# Reshaping a nanobody against a DUF5104 domain-containing protein

An aspartate on a β-strand, surrounded by charged, polar and greasy neighbours, marked the binding site on this DUF5104 domain-containing protein from Eubacteriales. The binder was a 112-residue nanobody. Structures and outcomes alike were computed, not measured in an assay.

Target sequence: MFSQNSKKDIEDINKQISSFFEFIDGDIQEYSGDCASSSENNNGNKRIELDGMYHISTSKNEYYLNFYMVYKADDVPSDIGLSKIEIATEQTVNRENFMWDTSENGIFVVRE

Starting nanobody: EVQLVESGGGLVQAGGSLRLSCVASGIRLSHRLLAWYRQPPGNERDWVATIILDKETYADSVKGRFTVSRDNAKNTLYLQMNSLEPEDTATYYCWDPHRKIWGQGTLVTVSS

Predicted starting complex, target first:
Amino acid sequence: MFSQNSKKDIEDINKQISSFFEFIDGDIQEYSGDCASSSENNNGNKRIELDGMYHISTSKNEYYLNFYMVYKADDVPSDIGLSKIEIATEQTVNRENFMWDTSENGIFVVRE
Amino acid sequence: EVQLVESGGGLVQAGGSLRLSCVASGIRLSHRLLAWYRQPPGNERDWVATIILDKETYADSVKGRFTVSRDNAKNTLYLQMNSLEPEDTATYYCWDPHRKIWGQGTLVTVSS
């Protein structure tokens, strides 16, 4: 059971990674942004999360990148790691009522 | 625990101004995509404005009258509302689409 599902999960992530890099056009020239951690302690069980947002300028386009990861999770060790990366063009971000997608964990390109 | 708390609502005469605040705890706002929404009495929540890093976008109905900004030192999101009209009467909410959290809202009533 797990071996077949694990193989599917790995292939899906590889496709997501490929789509992410294909989406970025041109050479990266500048980036700016920031990230922050948040921490919580629940009866001695710590959780530390990281999130960030970057504006990326390439020779051909402008992008915004959003990420979320769990650095420490005593109660739920399976959460540890990179949870989500989302990327969109500046044109997409400039749309009225823009929101990051509510997709599950993974690496995603937000086109609308 | 991550929380967003709005304040600054109240009663104001048409043509007046009001500044709303959204104070965050448990996260840093400096890099986040954040939005203001409003819910007129008996209606759905409507998008008002979004800030992403250093970029601001606005609904057409508020362009030129409202300004969204953020004060990183105070970890606070602001909505400056000028030239208020009775149609701006609503409960105003701040929204973090990454964590899917809303503030509790702050009521703005604009009298004619």

Numbering is sequential along each chain and follows no antibody scheme. Initially, the nanobody's His31, Arg32 and Arg99 all met target Asp51. Its Ile52 and Leu53 rested on target Met53 and Tyr64, and Leu33 lay against target Phe98 and Trp100. Every substitution was made in the nanobody, on the running best.

## His31→Ser

The His31→Ser mutant was predicted to be a stronger binder than the starting design and became the running best. In CDR1, histidine had spread across target Asp34 to Ala36 and Asp51 to Met53. Serine kept only a hydrogen bond to Asp51 and contact with Gly52, while binder Leu33, Ile52 and Leu53 found additional partners. A smaller side chain may have let its neighbours settle.

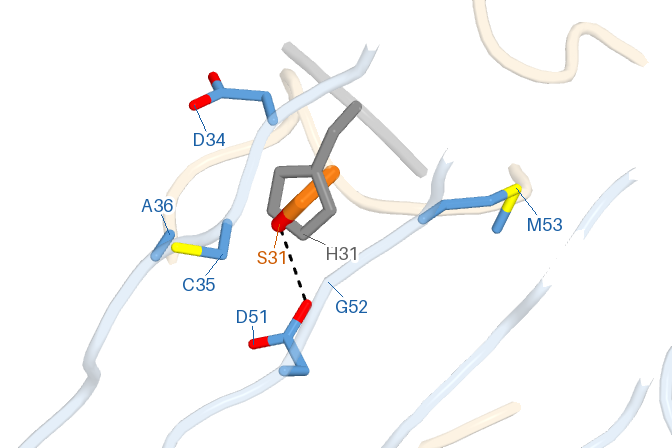
His31→Ser beside target Asp34, Asp51 and Gly52, with the old side chain gray, the new one orange and target residues blue. Here and below, any dashes link polar atoms that lie close in one sampled model; the text follows the consensus of the predictions, so the two can differ.

## Arg32→His + His98→Asn + Lys100→His

Predicted affinity rose with these substitutions, and all were carried forward. The pose shifted, and His32 replaced arginine's salt bridge to target Asp51 with a hydrogen bond. In CDR3, Asn98 stayed against target Tyr68 and added hydrogen bonds to Asp51 and Asn66. His100 bonded to the backbone of target Thr102, which lysine had only grazed. The richer polar network plausibly helped, though no single substitution could be credited.

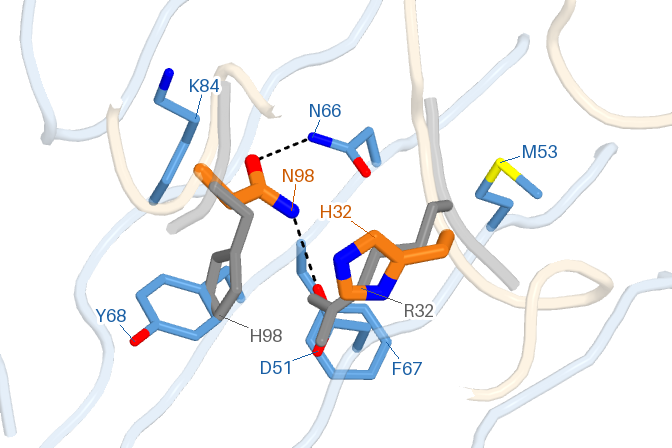
His98→Asn and Arg32→His near target Asp51, Asn66 and Tyr68, with the old binder laid onto the new pose.

## Asn98→Gln

The Asn98→Gln mutant engaged the target far less strongly than the running best in the prediction, and could not be placed reliably. Asparagine had bridged target Asp51 and Asn66. Glutamine offers the same amide one carbon farther out, suggesting that reach mattered here.

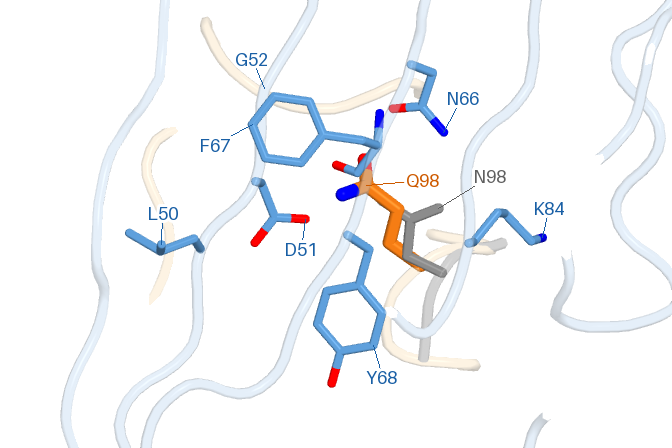
Asn98→Gln laid onto the earlier pose, near target Asp51, Asn66 and Tyr68.

## Ser30→Ile + His32→Tyr + Leu53→Asn

With these substitutions, the complex was expected to form much less readily. In a shifted pose, Ile30 touched target Asp34 without serine's hydrogen bond, and Tyr32 scarcely reached Asp51. In CDR2, polar Asn53 gave up most of leucine's packing on target Met53, Tyr54, His55 and Tyr64. Any of these losses could have contributed.

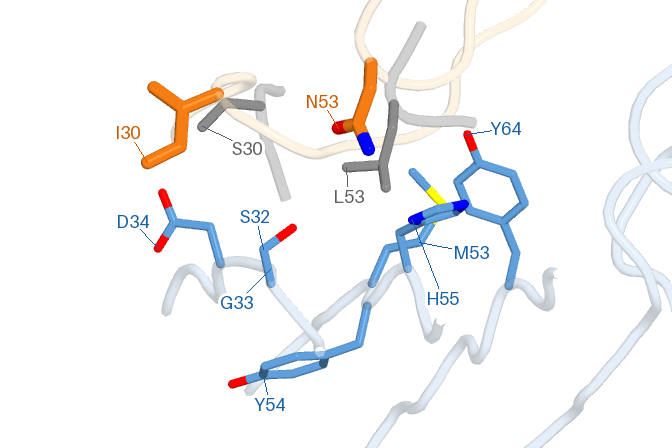
Leu53→Asn and Ser30→Ile near target Asp34, Met53, His55 and Tyr64.

## Ser31→Arg + Leu33→Val + His100→Lys

The computed verdict on this mutant was strongly detrimental. The pose moved, and Arg31 merely brushed target Asp34, where serine had nestled against Asp34 and Cys35 and made a backbone hydrogen bond with Gly52. Shorter Val33 retained target Met53 and Trp100 but lost Asn66. Lys100 preserved the bond to target Thr102, so CDR1 seemed the likelier source of trouble.

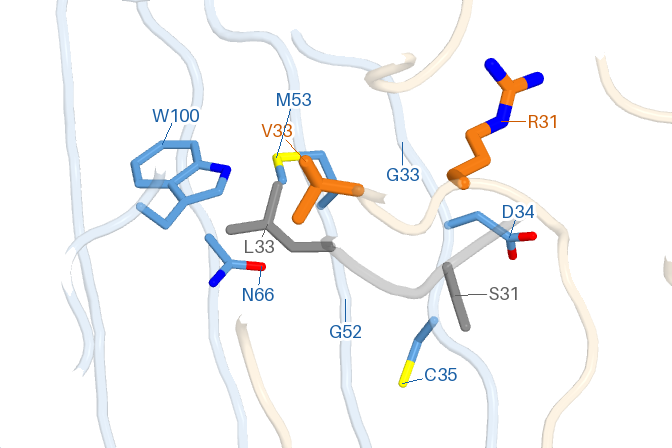
Ser31→Arg and Leu33→Val near target Asp34, Cys35, Asn66 and Trp100.

## Arg28→Thr + Ala59→Ser + Arg99→Ser

This mutant was predicted to be a far weaker binder than the running best, with no dependable pose. Arg28 had rested on target Ala36, and Ala59 had hardly touched the target. Arg99 had formed salt bridges with target Glu49 and Asp51, which a short, neutral serine cannot supply. That was a plausible cause, although it was not tested alone.

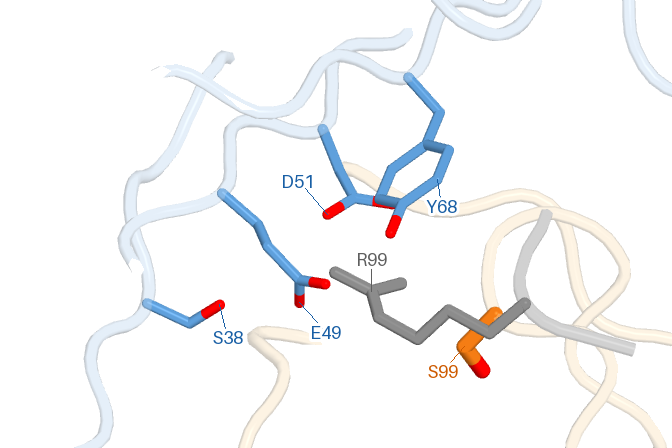
Arg99→Ser laid onto the earlier pose, near target Glu49, Asp51 and Tyr68.

## Ser31→Val + Glu56→Leu + Pro97→Lys

Modelled affinity went up, making this mutant the running best. In a shifted pose, Val31 kept serine's packing on target Asp34 and Cys35 and added Ala36 and Asp51, though the Gly52 bond was gone. Position 56 had no steady contact before or after.

Pro97 had met target Lys84 and Thr102. Lys97 instead packed on target Met99 and hydrogen-bonded to the backbone of Glu96, Phe98 and Trp100. Unlike proline, lysine can donate hydrogen bonds from both backbone and side chain, which may have suited this loop. The individual contributions remained unresolved.

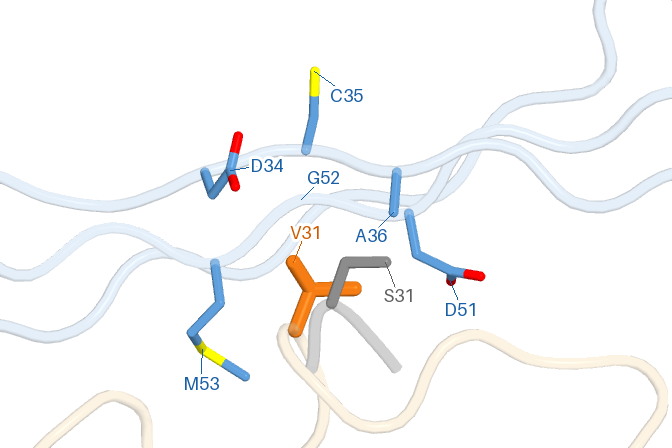
Ser31→Val among target Asp34, Cys35, Ala36 and Asp51.

## Ile52→Glu

In the model, the Ile52→Glu mutant engaged the target much less strongly than the running best and lacked a convincing pose. Isoleucine had lain against target Met53 and Tyr64. Burying a carboxylate on that greasy surface would probably be costly.

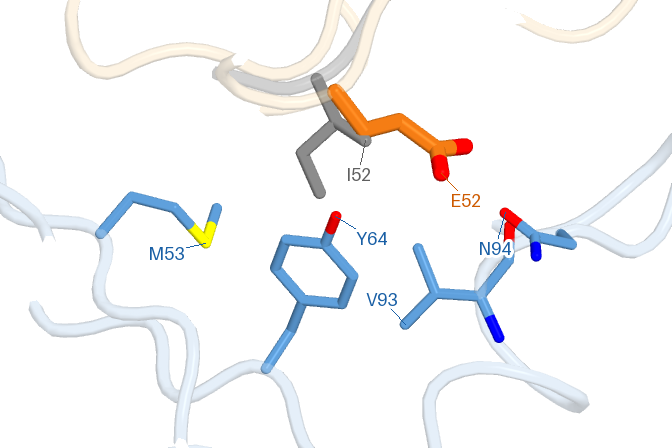
Ile52→Glu near target Met53, Tyr64 and Val93.

## Gly26→Asp + Ile52→Leu + Arg99→Gly

The complex was predicted to form less readily after these changes. Asp26 lost glycine's backbone hydrogen bond to target Ser38, and Gly99 surrendered the salt bridges to target Glu49 and Asp51. Leu52 kept isoleucine's partners, but neighbouring Leu53 lost target Tyr54. Each substitution was a possible culprit.

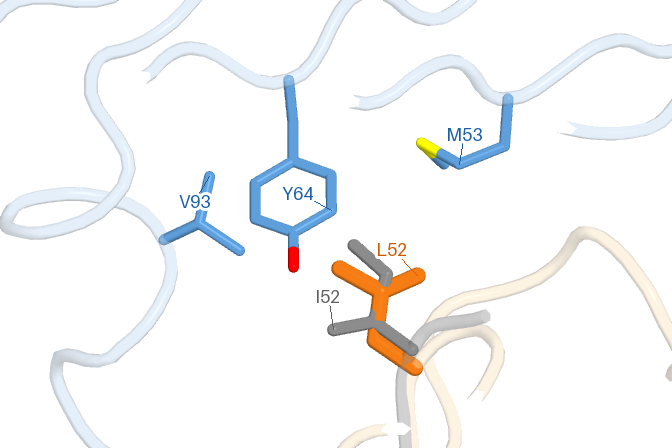
Ile52→Leu beside target Met53, Tyr64 and Val93.

## Val31→Lys + Leu33→Val + Leu34→Met

These substitutions were judged highly detrimental to predicted binding, and the placement became uncertain. Long, charged lysine may have fitted poorly where valine had sat against target Asp34 to Ala36. Val33 shortened a side chain that had covered target Phe98 and Trp100, while Leu34 had held no steady contact.

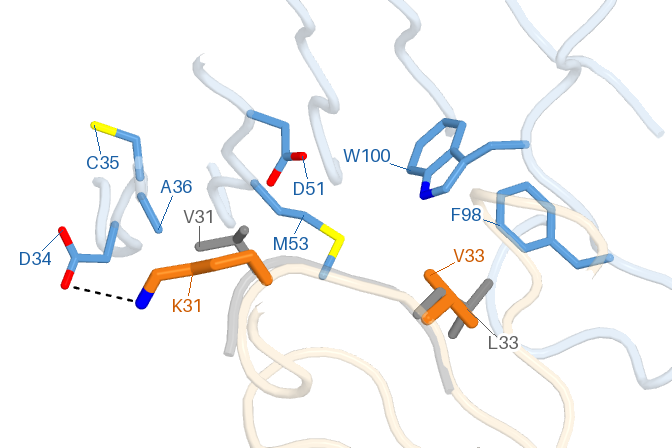
Val31→Lys and Leu33→Val near target Asp34, Asp51, Phe98 and Trp100.

## Ile52→Trp

The Ile52→Trp mutant was modelled as a much weaker binder than the running best. Tryptophan still packed on target Met53 and Tyr64, so the contacts did not explain the drop. Its large ring may have been awkward to accommodate.

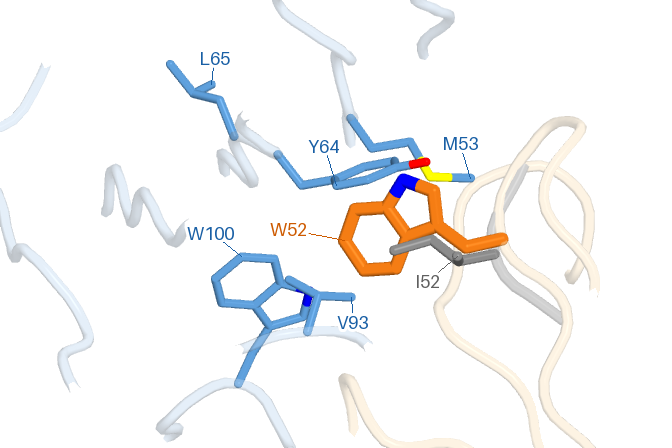
Ile52→Trp near target Met53, Tyr64 and Trp100.

## Leu53→Ser + Lys55→Gln + Asn98→Asp

Predicted affinity fell sharply, and no trustworthy pose emerged. Serine was too small to reproduce leucine's broad packing around target Met53 and Tyr64, and glutamine lacked the charge for Lys55's salt bridge to target Glu90. Replacing Asn98, which had bonded to target Asn66, also brought negative charge near the acidic Asp51. All three could have hurt.

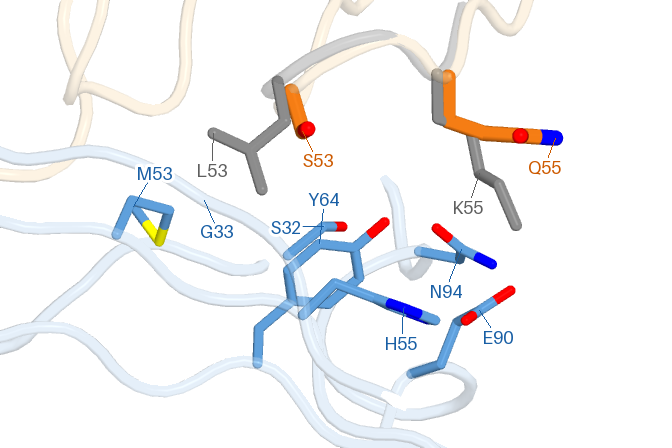
Leu53→Ser and Lys55→Gln laid onto the earlier pose, near target Met53, Tyr64 and Glu90.

## Ile52→Leu

On its own, Ile52→Leu was predicted to engage the target less strongly than the running best. Leucine retained target Met53 and Tyr64, but binder Leu53 lost target Gly33 and Tyr54, and His32 lost its hydrogen bond to target Asp51. Moving a single branch apparently unsettled nearby contacts. This substitution could therefore account for some of the earlier decline seen alongside Gly26→Asp and Arg99→Gly.

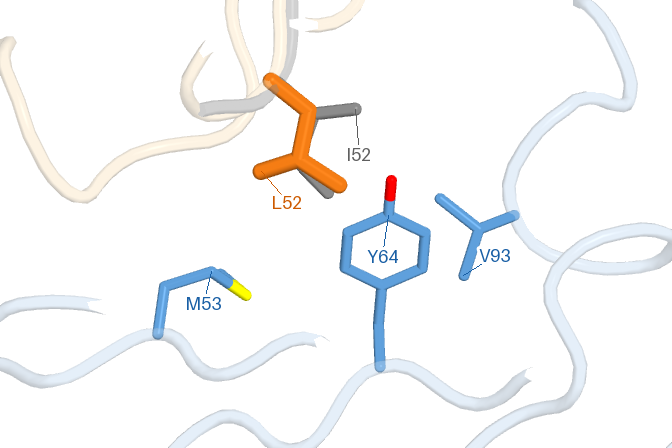
Ile52→Leu alone, beside target Met53, Tyr64 and Val93.

## Val31→Ala + Asp54→Glu + His100→Lys

This mutant was expected to form its complex less readily. Ala31 picked up target Gly52 but lost Ala36 and Asp51, while position 54 remained without a steady partner. Lys100 kept target Met99 but lost histidine's hydrogen bonds to Trp100 and Thr102, and binder Lys97 and Asn98 also let go of that tryptophan. A looser hold on the target loop may have contributed.

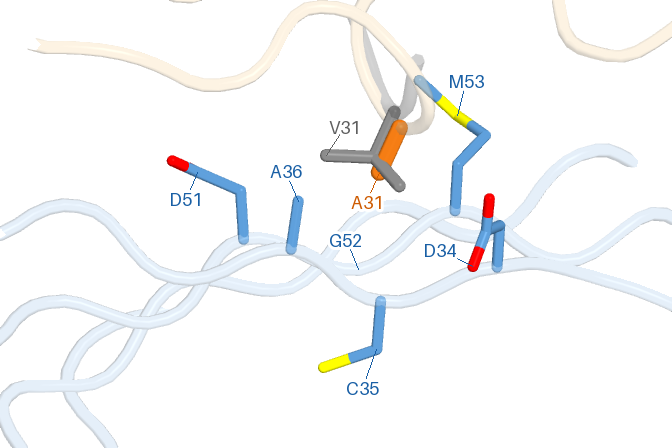
Val31→Ala near target Asp34, Cys35, Ala36 and Gly52.

## Val31→Leu + Lys55→Arg + Arg99→Tyr

The prediction rated this combination strongly detrimental. Leu31 kept target Asp34 to Ala36 but lost Asp51, and Arg55 preserved the salt bridge to target Glu90. Tyr99 only skimmed Asp51 and could not replace arginine's salt bridges. Weakened contact with the acidic patch was a likely explanation.

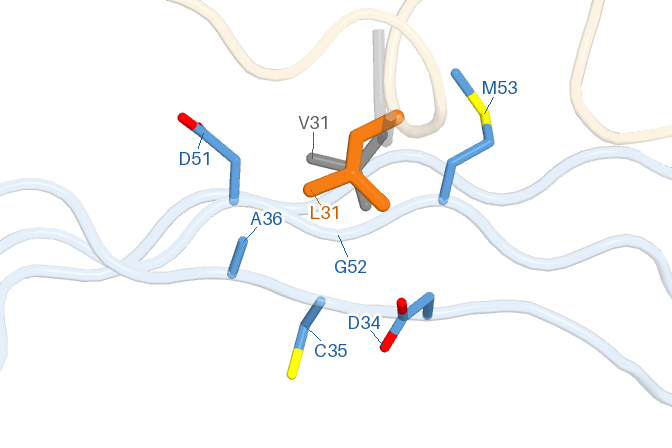
Val31→Leu near target Asp34, Cys35, Ala36 and Asp51.

## Leu33→Lys + Leu53→Asn + Arg99→Ser

This mutant was predicted to bind far more weakly than the running best, and its pose was unresolved. It put a charge where Leu33 had met target Phe98 and Trp100, and an amide where Leu53 had met target Met53 and Tyr64. It also removed the arginine paired with target Glu49 and Asp51, so the blame could not be apportioned.

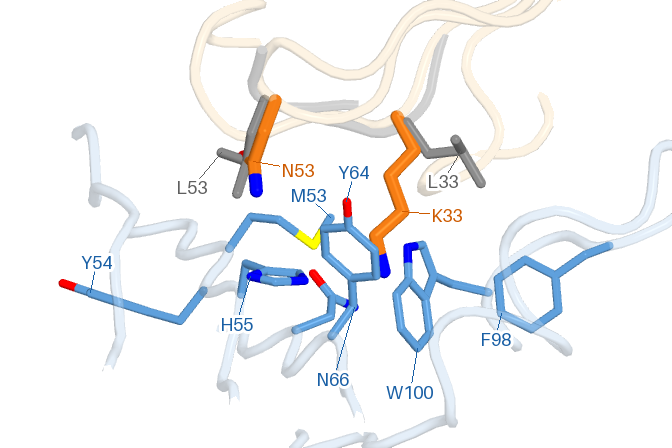
Leu53→Asn and Leu33→Lys laid onto the earlier pose, near target Met53, Tyr64, Phe98 and Trp100.

## The overall best design

The best design came from the Ser31→Val + Glu56→Leu + Pro97→Lys step and differed from the start by His31→Val + Arg32→His + Glu56→Leu + Pro97→Lys + His98→Asn + Lys100→His. It was predicted to bind far better than the start, with moderate confidence in the modelled interface.

Final nanobody: EVQLVESGGGLVQAGGSLRLSCVASGIRLSVHLLAWYRQPPGNERDWVATIILDKLTYADSVKGRFTVSRDNAKNTLYLQMNSLEPEDTATYYCWDKNRHIWGQGTLVTVSS

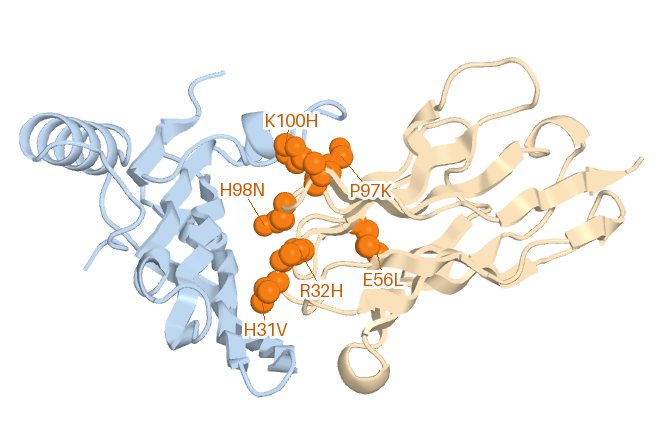
The final complex, with the target pale blue, the binder pale orange and side chains that differ from the start as orange spheres.

## What this target wants from a binder

The predictions favored aliphatic packing, with binder Ile52 and Leu53 on target Met53 and Tyr64, and Leu33 on target Phe98 and Trp100. Position 52 was demanding, since even leucine fell short. Position 31 suited compact serine or valine, while mutants carrying longer side chains or alanine there fared worse.

Polar contacts completed the favored interface. Binder Arg99 paired with target Glu49 and Asp51, His32 bonded to Asp51, Asn98 to Asn66, and Lys55 paired with Glu90. Binder Lys97 and His100 supplied hydrogen bonds to the target loop from Glu96 to Thr102.

The clearest predicted changes to avoid were charge, bulk or altered branching at position 52, and lengthening Asn98 to glutamine. Removing Arg99, shortening Leu33, or making Leu33 or Leu53 polar also accompanied predicted losses, though only in combination with other substitutions.